A phenylalanine, the only one in the binding site, sits on a beta strand near the start of our target, a dihydrodipicolinate synthase family protein from Bacillota. Around it lie more strands, loops and helices, and facing them is a 63-residue minibinder. All the structures and binding outcomes here come from computation rather than measurement.

Target sequence: MSKNKTFKTIFPAIAVPFNEDYTINEPEFRKYINWIASIDGIDGVVCNGHTGEITALSREERKRVVEIVNEEAGDKLTIVSGVNSESTEDAIEMARDAKEAGANGILLMPPHMWLRFE

Starting binder: SEEEEAEKLRKKVYKKLTPEEKEILKKLKENLGIDLDIQEANMGIGIFFNEKTKFIPDFRVVQ

Predicted structure:
């Protein structure tokens, strides 16, 4: 009975829906998060997990994404927020923002890891 | 012991960190003043705020 880690779980990386004016579509996002939280076997999510989205979302918008996820499903889901490690000072501030918004942790990513796709 | 195994795992993950990642981890501990749990994921390093999360999953990020 080896029990180094009892659970292996899959955390979907969630996408953020946008309005035509490039603002976050908050009602659609909340429906999507609520749907994910209802799926048996999903214990957590990763938000802000695309380095390309850094150019599309401001720091304030990234924090808002975490706030919405926490409001909708913070009592059901482990919330992990992606943080780009390109600048140490920015990464620390993003981590603090994520914690304040209700995230359980961060995913510290190399600057260009996401650019590769299959 | 379990404590010794956990410490070995932390050291193993720590050795794989880049200098920048080590600096970030150090500053997070200093700025947040909490014990952190570190796990590998397929896209990076998961760092969990232990004071808020009592269970740290071993996880794979998909999509």
């Amino acid at each position: 009975m080896s029990k180094n880690k009892t659970f292996k779980t899959i955390f979907p990386a969630i996408a953020v829906p946008f309005n035509e004016d490039y603002t976050i579509n908050e009602p659609e996002f909340r429906k999507y998060i609520n749907w994910i939280a209802s799926i048996d076997g999903i214990d957590g999510v990763v938000c802000n997990g695309h380095t390309g989205e850094i150019t599309a979302l401001s720091r304030e918008e990234r924090k808002r994404v975490v706030e919405i996820v926490n409001e909708e499903a913070g009592d059901k889901l482990t919330i992990v927020s992606g943080v780009n490690s390109e600048s140490t000072e920015d990464a620390i501030e993003m981590a603090r923002d994520a914690k304040e918004a209700g995230a359980n942790g961060i995913l510290l990513m190399p600057p260009h890891m996401w650019l590769r796709f299959e | 012991s379990e404590e010794e195994e956990a410490e070995k795992l932390r050291k193993k993950v720590y050795k794989k960190l880049t200098p920048e990642e080590k600096e970030i981890l150090k500053k997070l501990k200093e700025n947040l003043g909490i014990d952190l749990d570190i796990q590998e994921a397929n896209m990076g390093i998961g760092i969990f705020f232990n004071e808020k999360t009592k269970f740290i999953p071993d996880f794979r990020v998909v999509q």

In the starting model, the binder's second strand pairs with the target backbone at Ile106 and Leu108, and its third strand pairs at Thr9, Phe11 and Ala13. Its second helix lies along target Thr88 and Ile92. Every substitution below is in the binder and is judged against the working design, the best one so far.

## Design 1: two helix sites, two strand sites

Would swapping the starting design for one with E20N, L28K, G44A and V61L improve predicted binding? No, it is a large setback, and the model cannot place the binder with confidence. Binder Leu28, on the second helix, normally rests against target Ile92, while Val61, on the third strand, meets target Ala13 and Val46. A charged lysine or a longer leucine may suit those hydrophobic spots poorly, but with four changes the cause stays open.

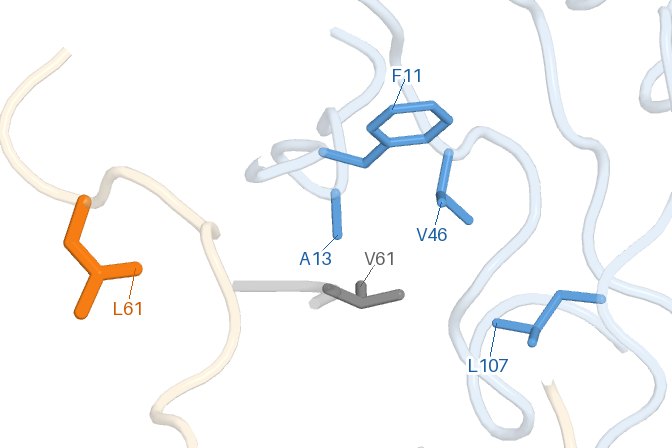
V61L, laid onto the earlier design's pose, with the old side chain in gray, the new one in orange and target Phe11, Ala13, Val46 and Leu107 in blue. Each close-up shows one of several predicted models, with close polar atoms joined by dashes; the text follows the consensus of the predictions, so the two can differ.

## Design 2: the first and second strands

Is the binder expected to bind better or worse after A41M and G44R? Much worse, with no reliable binding arrangement. Binder Ala41 and Gly44 only graze target Leu107, and the glycine also brushes Leu108. Light contact need not mean spare room, and either long replacement could crowd the interface or disturb the binder's fold.

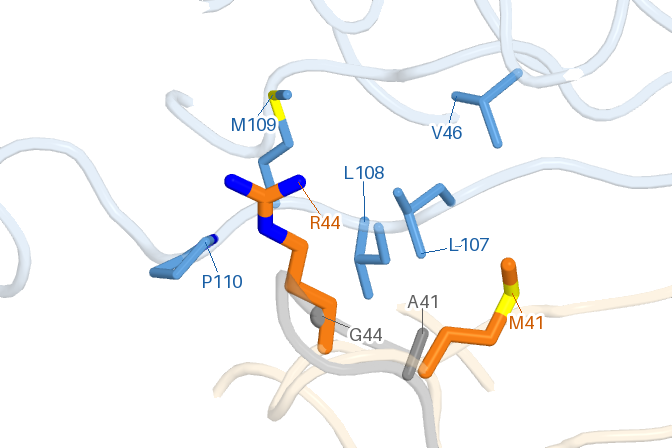
G44R and A41M, shown with target Val46, Leu107, Leu108, Met109 and Pro110.

## Design 3: positions 45, 55, 57 and 60

Is the combination of I45M, F55W, P57M and R60F a predicted upgrade? No, it is a downgrade, and its placement is uncertain. Binder Ile45 makes a backbone hydrogen bond to target Leu108, and Arg60 does the same with target Thr9 and Phe11. New side chains could in principle keep those bonds, so the contacts do not explain the loss.

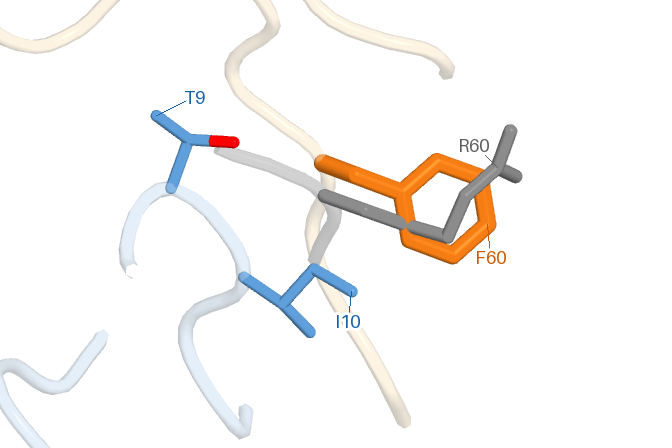
R60F beside target Thr9 and Ile10.

## Design 4: a helix site and three loop sites

Is predicted binding diminished by E20L, I34L, F49R and P57I? Yes, greatly, and no convincing complex forms. Binder Phe49, just past the second strand, lies against target Lys99 and the stretch from Ala103 to Ile106. Arginine would replace that ring with a positive charge near the lysine, which makes it a plausible suspect among the four.

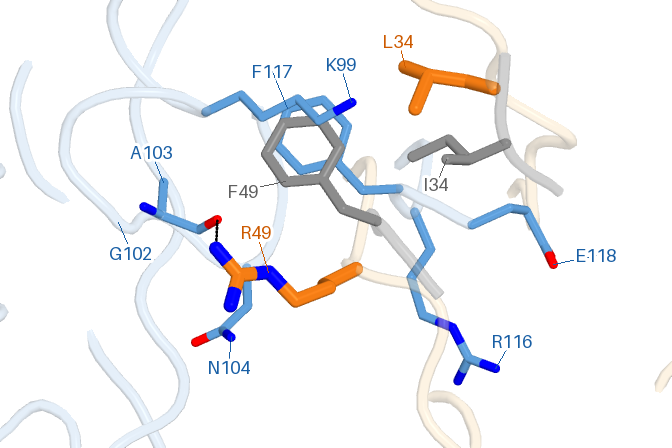
F49R and I34L, with target residues including Lys99, Gly102, Ala103 and Asn104.

## Design 5: positions 24, 43, 48 and 51

Do I24L, M43Q, F48P and E51Q favour or disfavour binding in the model? They disfavour it. On the helix, binder Leu24 keeps most of the isoleucine's contacts but loses target Ser85. On the second strand, Pro48 gives up the phenylalanine's contact with target Val80, and proline is generally a poor strand residue. These losses may outweigh the new contacts from binder Leu32 to target Lys99 and binder Thr53 to target Asn104.

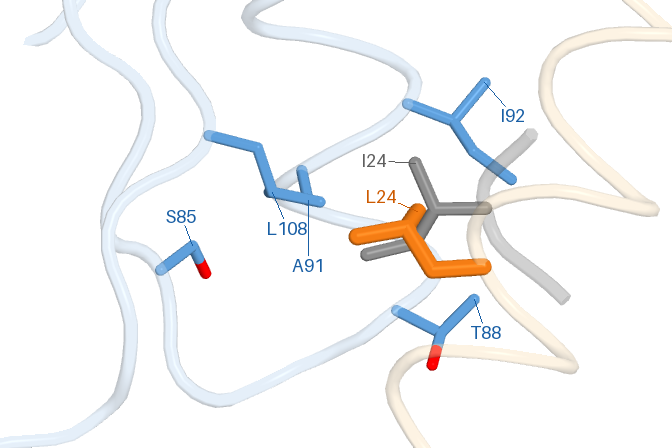
I24L among target Ser85, Thr88, Ala91, Ile92 and Leu108.

## Design 6: positions 21 and 61

Should we prioritize E21Y with V61A when choosing binders to make? No, predicted binding falls. Binder Tyr21 reaches further than the glutamate, adding a hydrogen bond to the backbone of target Leu108 and contacts with Pro110 and Met113. Binder Ala61, however, loses target Ala13 and only skims Val46. The smaller side chain may cost more than the tyrosine earns, though neither is tested alone.

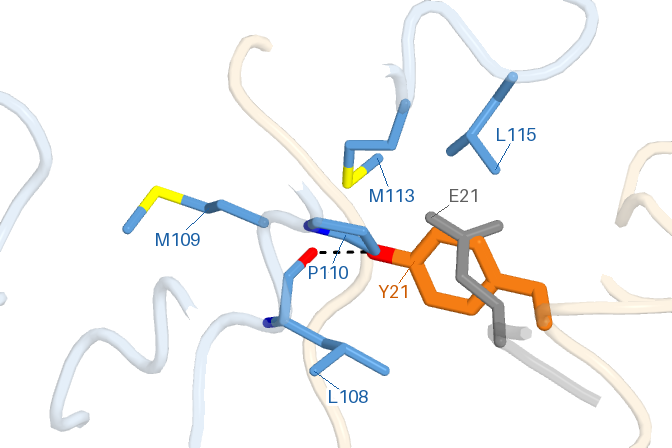
E21Y with target Leu108, Met109, Pro110, Met113 and Leu115.

## Design 7: position 47

Would switching to the I47N variant improve our predicted hit? No, it is a severe setback that leaves the binder without a dependable position. Binder Ile47, on the second strand, hydrogen-bonds to the backbone of target Ile106 and nestles against both Ile106 and Leu108. Asparagine is similar in size but polar, and less suited to a strand. This single change suggests that the position needs a hydrophobic side chain that fits.

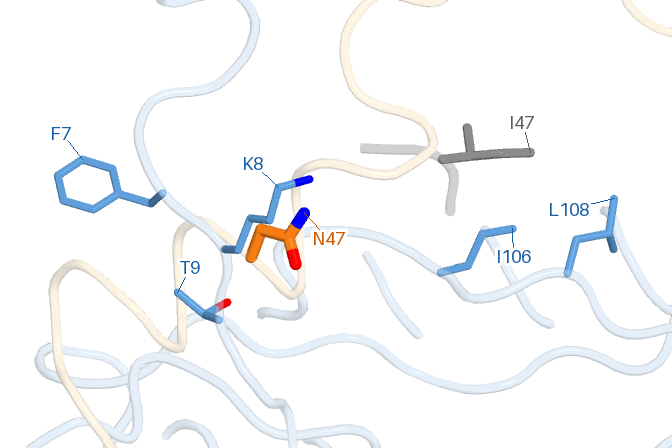
I47N, laid onto the earlier design's pose, with target residues including Ile106 and Leu108.

## Design 8: position 45

Should we expect better or worse binding after I45V? Neither, it should be similar. Binder Val45 keeps the backbone hydrogen bond to target Leu108, and binder Met43 settles against target Leu107. Valine is branched and strand-friendly like isoleucine, so the missing carbon appears dispensable. The starting design remains our working design.

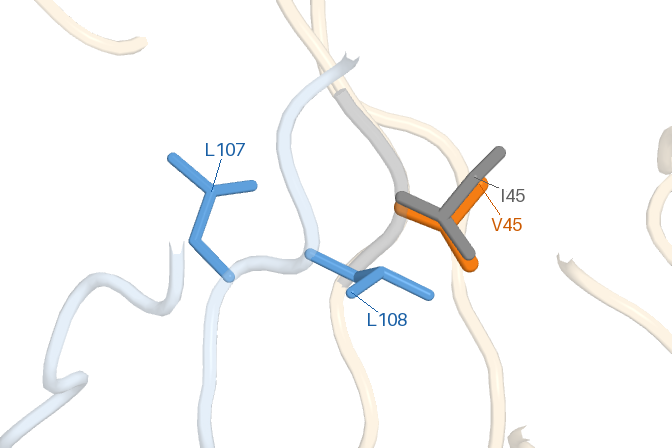
I45V next to target Leu107 and Leu108.

## Design 9: three aromatics and an asparagine

Do E21Y, I45F, I47Y and K52N add up to an upgrade in modelled binding? No, they are a downgrade, and the model finds no trustworthy fit. Binder positions 21, 45 and 47 all meet target Leu108 in the working design. Three new rings might overcrowd that area, although no one of them can be singled out.

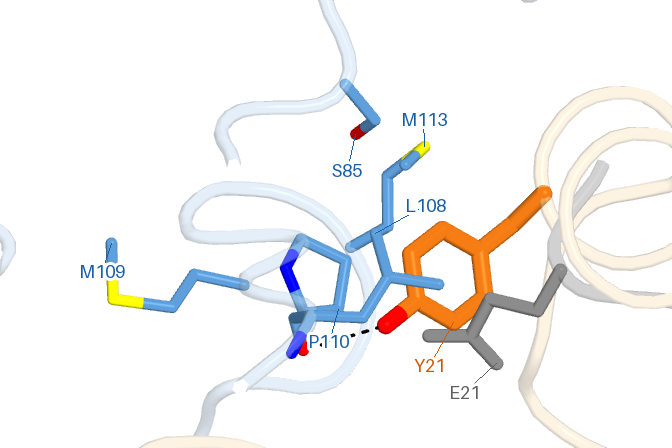
E21Y near target Ser85, Leu108, Met109, Pro110 and Met113.

## Design 10: positions 45, 48, 58 and 63

Is computed binding diminished with I45L, F48M, D58Y and Q63R? No, it is about the same. Binder Leu45 keeps its backbone bond to target Leu108 and adds side-chain contact there. Met48 preserves the contact with target Val80 while reaching Asn104 and Gly105, and the terminal Arg63 leans on target His50. The strand seems to accept these hydrophobic exchanges, but the extra contacts bring no clear gain, and none of the substitutions is kept.

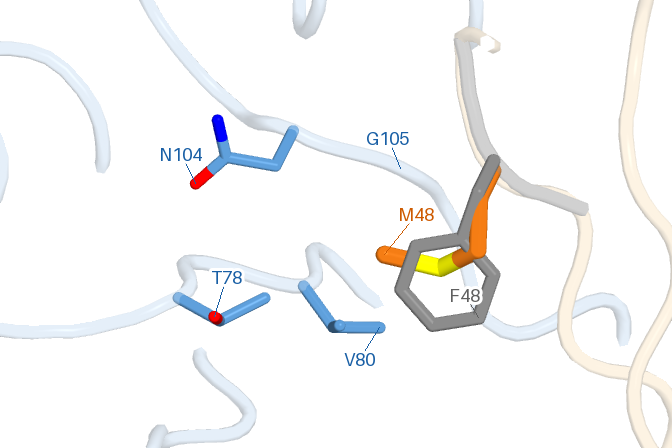
F48M with target Thr78, Val80, Asn104 and Gly105.

## Design 11: positions 9, 24, 52 and 59

Which way do L9M, I24K, K52T and F59I move predicted binding? They disfavour it. Binder Lys24 hydrogen-bonds to the backbone of target Ser85 and Glu86, but loses the isoleucine's contact with target Ala91 and brings a charge next to Leu108. Binder Ile59 still touches target Phe11, now without a ring of its own. Either change could be responsible, while positions 9 and 52 stay clear of the target.

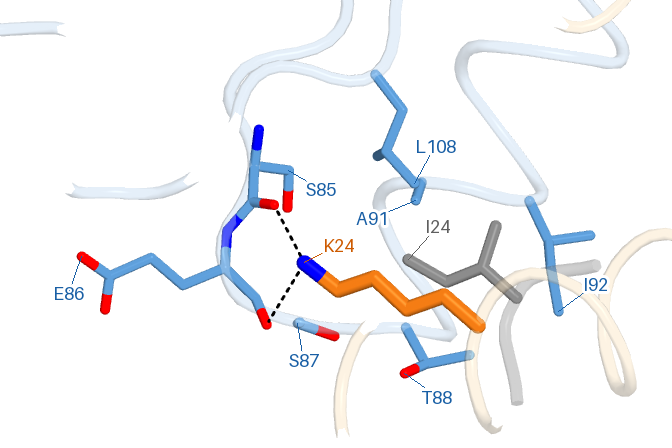
I24K with target Ser85, Glu86, Ser87, Thr88, Ala91, Ile92 and Leu108.

## Design 12: position 48

Does F48W deserve priority? Not particularly, as predicted binding is essentially unchanged. Binder Trp48 keeps target Val80 and spreads onto Phe11, Thr78, Asn104 and Gly105. There appears to be room for the larger ring but no reward for filling it, so the phenylalanine stays.

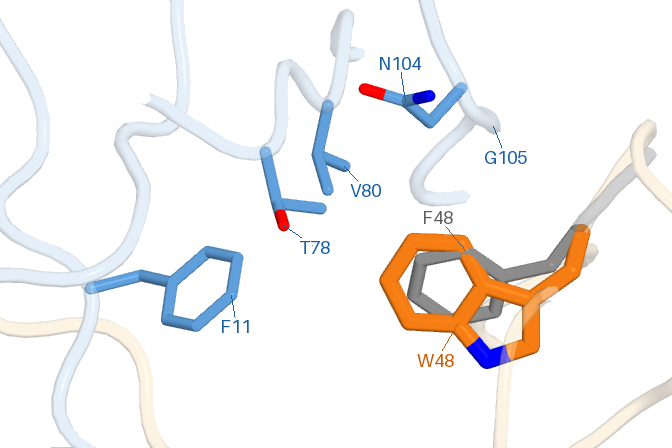
F48W among target Phe11, Thr78, Val80, Asn104 and Gly105.

## Design 13: lysine at position 45

Would trading the working design for I45K improve predicted binding? No, it is a setback. The backbone bond to target Leu108 survives, and binder Arg60 even gains contact with target Ile10, so lost contacts are not the explanation. Since valine is tolerated here, a reasonable inference is that a long, charged side chain is unwelcome beside the target's leucines.

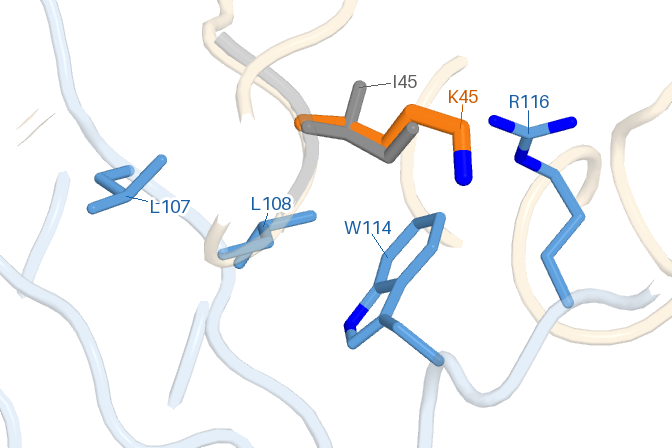
I45K with target Leu107, Leu108, Trp114 and Arg116.

## Design 14: position 34

Does the model expect better or worse binding after I34V? Better, and this becomes the working design. Binder Val34, in the loop after the second helix, touches target Lys99 just as isoleucine does. The new contact is elsewhere, between binder Phe59 and target Leu107. The shorter side chain may let the binder settle differently, though the local contacts do not show how.

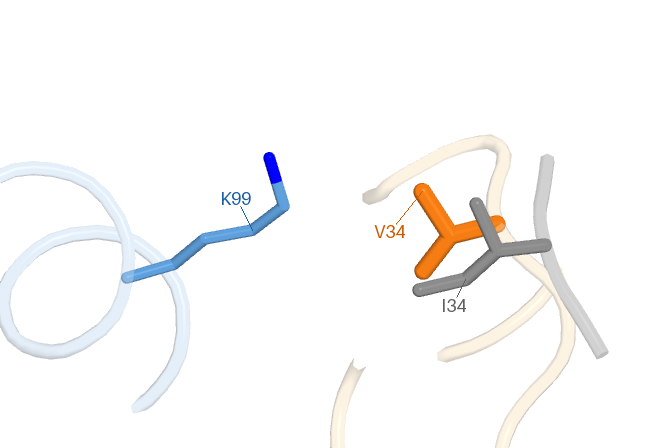
I34V beside target Lys99.

## Design 15: positions 9, 20, 41 and 51

Is adding L9Y, E20F, A41S and E51K a predicted upgrade? Yes, it is an upgrade, and all four carry forward. Binder Glu20 has no lasting contact with the target, whereas Phe20 lies across target Glu86, Ser87 and Thr88. It extends the helix's footprint and removes a negative charge near Glu86. Binder Phe48 also picks up target Thr78, and Arg60 picks up target Ile10. Of the four new side chains only Phe20 makes substantial contact, so it is the likeliest contributor, but it is not tested alone.

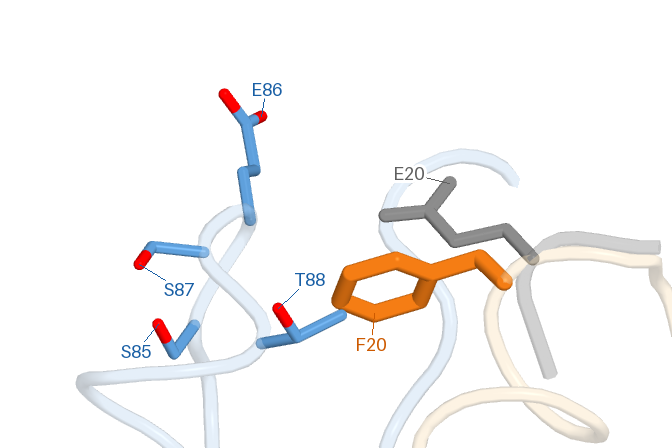
E20F with target Ser85, Glu86, Ser87 and Thr88.

## Design 16: positions 5, 31, 43 and 58

Is predicted binding diminished by E5K, N31Y, M43N and D58E? No, it holds about level. On the helix, binder Tyr31 keeps target Ile92 but loses the asparagine's hydrogen bond to target Arg96. Binder Leu28 gains target Ala95 and Val62 gains target Pro12, while Phe48 lets go of target Thr78. Gains and losses may cancel, and the working design is unchanged.

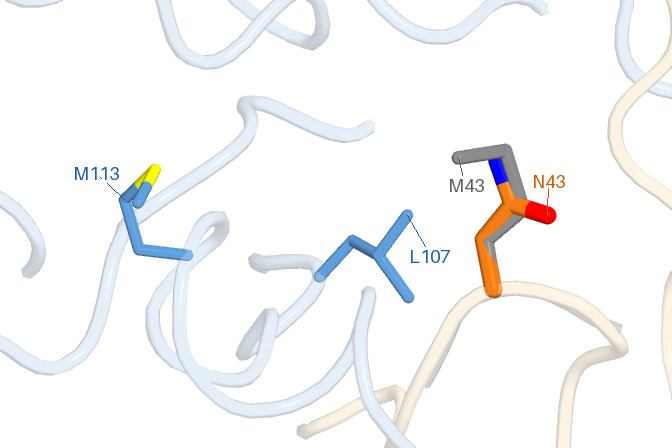
M43N near target Leu107 and Met113.

## Design 17: two loop glutamates

Do N50E and D58E favour or disfavour modelled binding? They favour it, and both join the working design. Binder Glu50 loses the asparagine's faint contact with target Asn104, and Glu58 merely brushes target Thr9. Elsewhere, binder Leu28 gains target Ala95 and Ile56 loses target Thr9. Added negative charge might suit a target with lysines nearby, but the contacts offer no clear explanation.

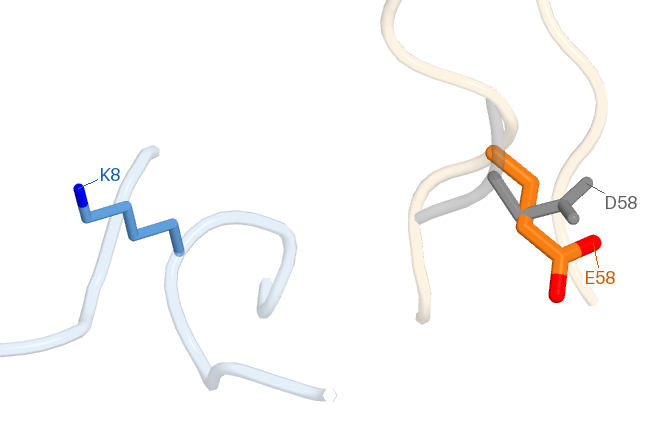
D58E near target Lys8.

## Design 18: four larger side chains

Should L28Y, N42W, G44M and V62M go to the front of the queue? No, predicted binding falls sharply, and the binder has no well-defined placement. Binder Leu28 fits against target Ile92 and Ala95, Gly44 lies by target Leu107, Leu108 and Pro110, and Val62 pairs with the backbone of target Phe11 and Ala13. Added bulk could upset any of these. Every design that replaces Gly44 fares far worse, though always with other substitutions alongside.

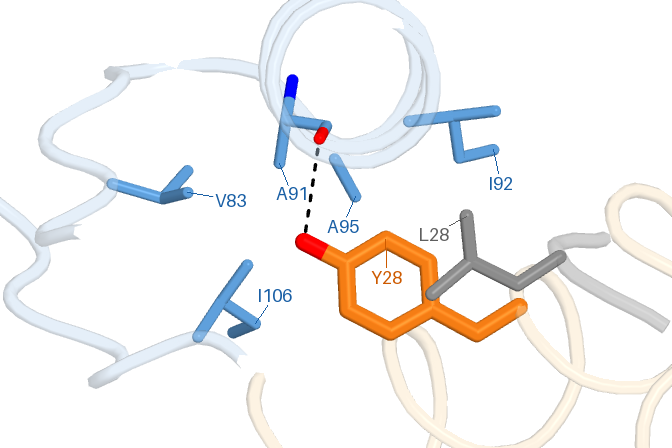
L28Y with target Val83, Ala91, Ile92, Ala95 and Ile106.

## What this target wants

The best design overall is design 17, which carries L9Y, E20F, I34V, A41S, N50E, E51K and D58E. Its predicted binding is far better than the starting design's, and its interface is modelled with confidence.

Final binder: SEEEEAEKYRKKVYKKLTPFEKEILKKLKENLGVDLDIQESNMGIGIFFEKKTKFIPEFRVVQ

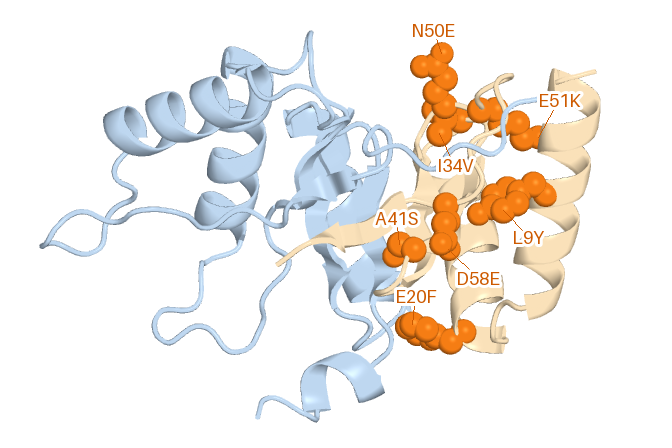
The whole final complex, with the target in pale blue, the binder in pale orange and the side chains that differ from the start as orange spheres.

The predictions favour keeping both strand pairings: binder positions 45, 47 and 49 with target Leu108, Ile106 and Asn104, and binder positions 60 and 62 with target Thr9, Phe11 and Ala13. The clearest side-chain preferences are isoleucine over asparagine at binder position 47, isoleucine or valine over lysine at 45, and valine over isoleucine at 34. Binder position 48 accepts phenylalanine, tryptophan and apparently methionine against target Val80.

The remaining preferences come from grouped substitutions and are less certain. On the binder's helix, the predictions favour Phe20 by target Ser87 and Thr88, Ile24 by target Thr88 and Leu108, and Leu28 by target Ile92 and Ala95. They also favour retaining binder Gly44, Phe49, Phe59 and Val61. What they warn against is charge or polarity in the hydrophobic contacts, proline in the second strand and bulk at position 44. Extra contacts alone are not enough, since several designs gain them with no improvement in predicted binding.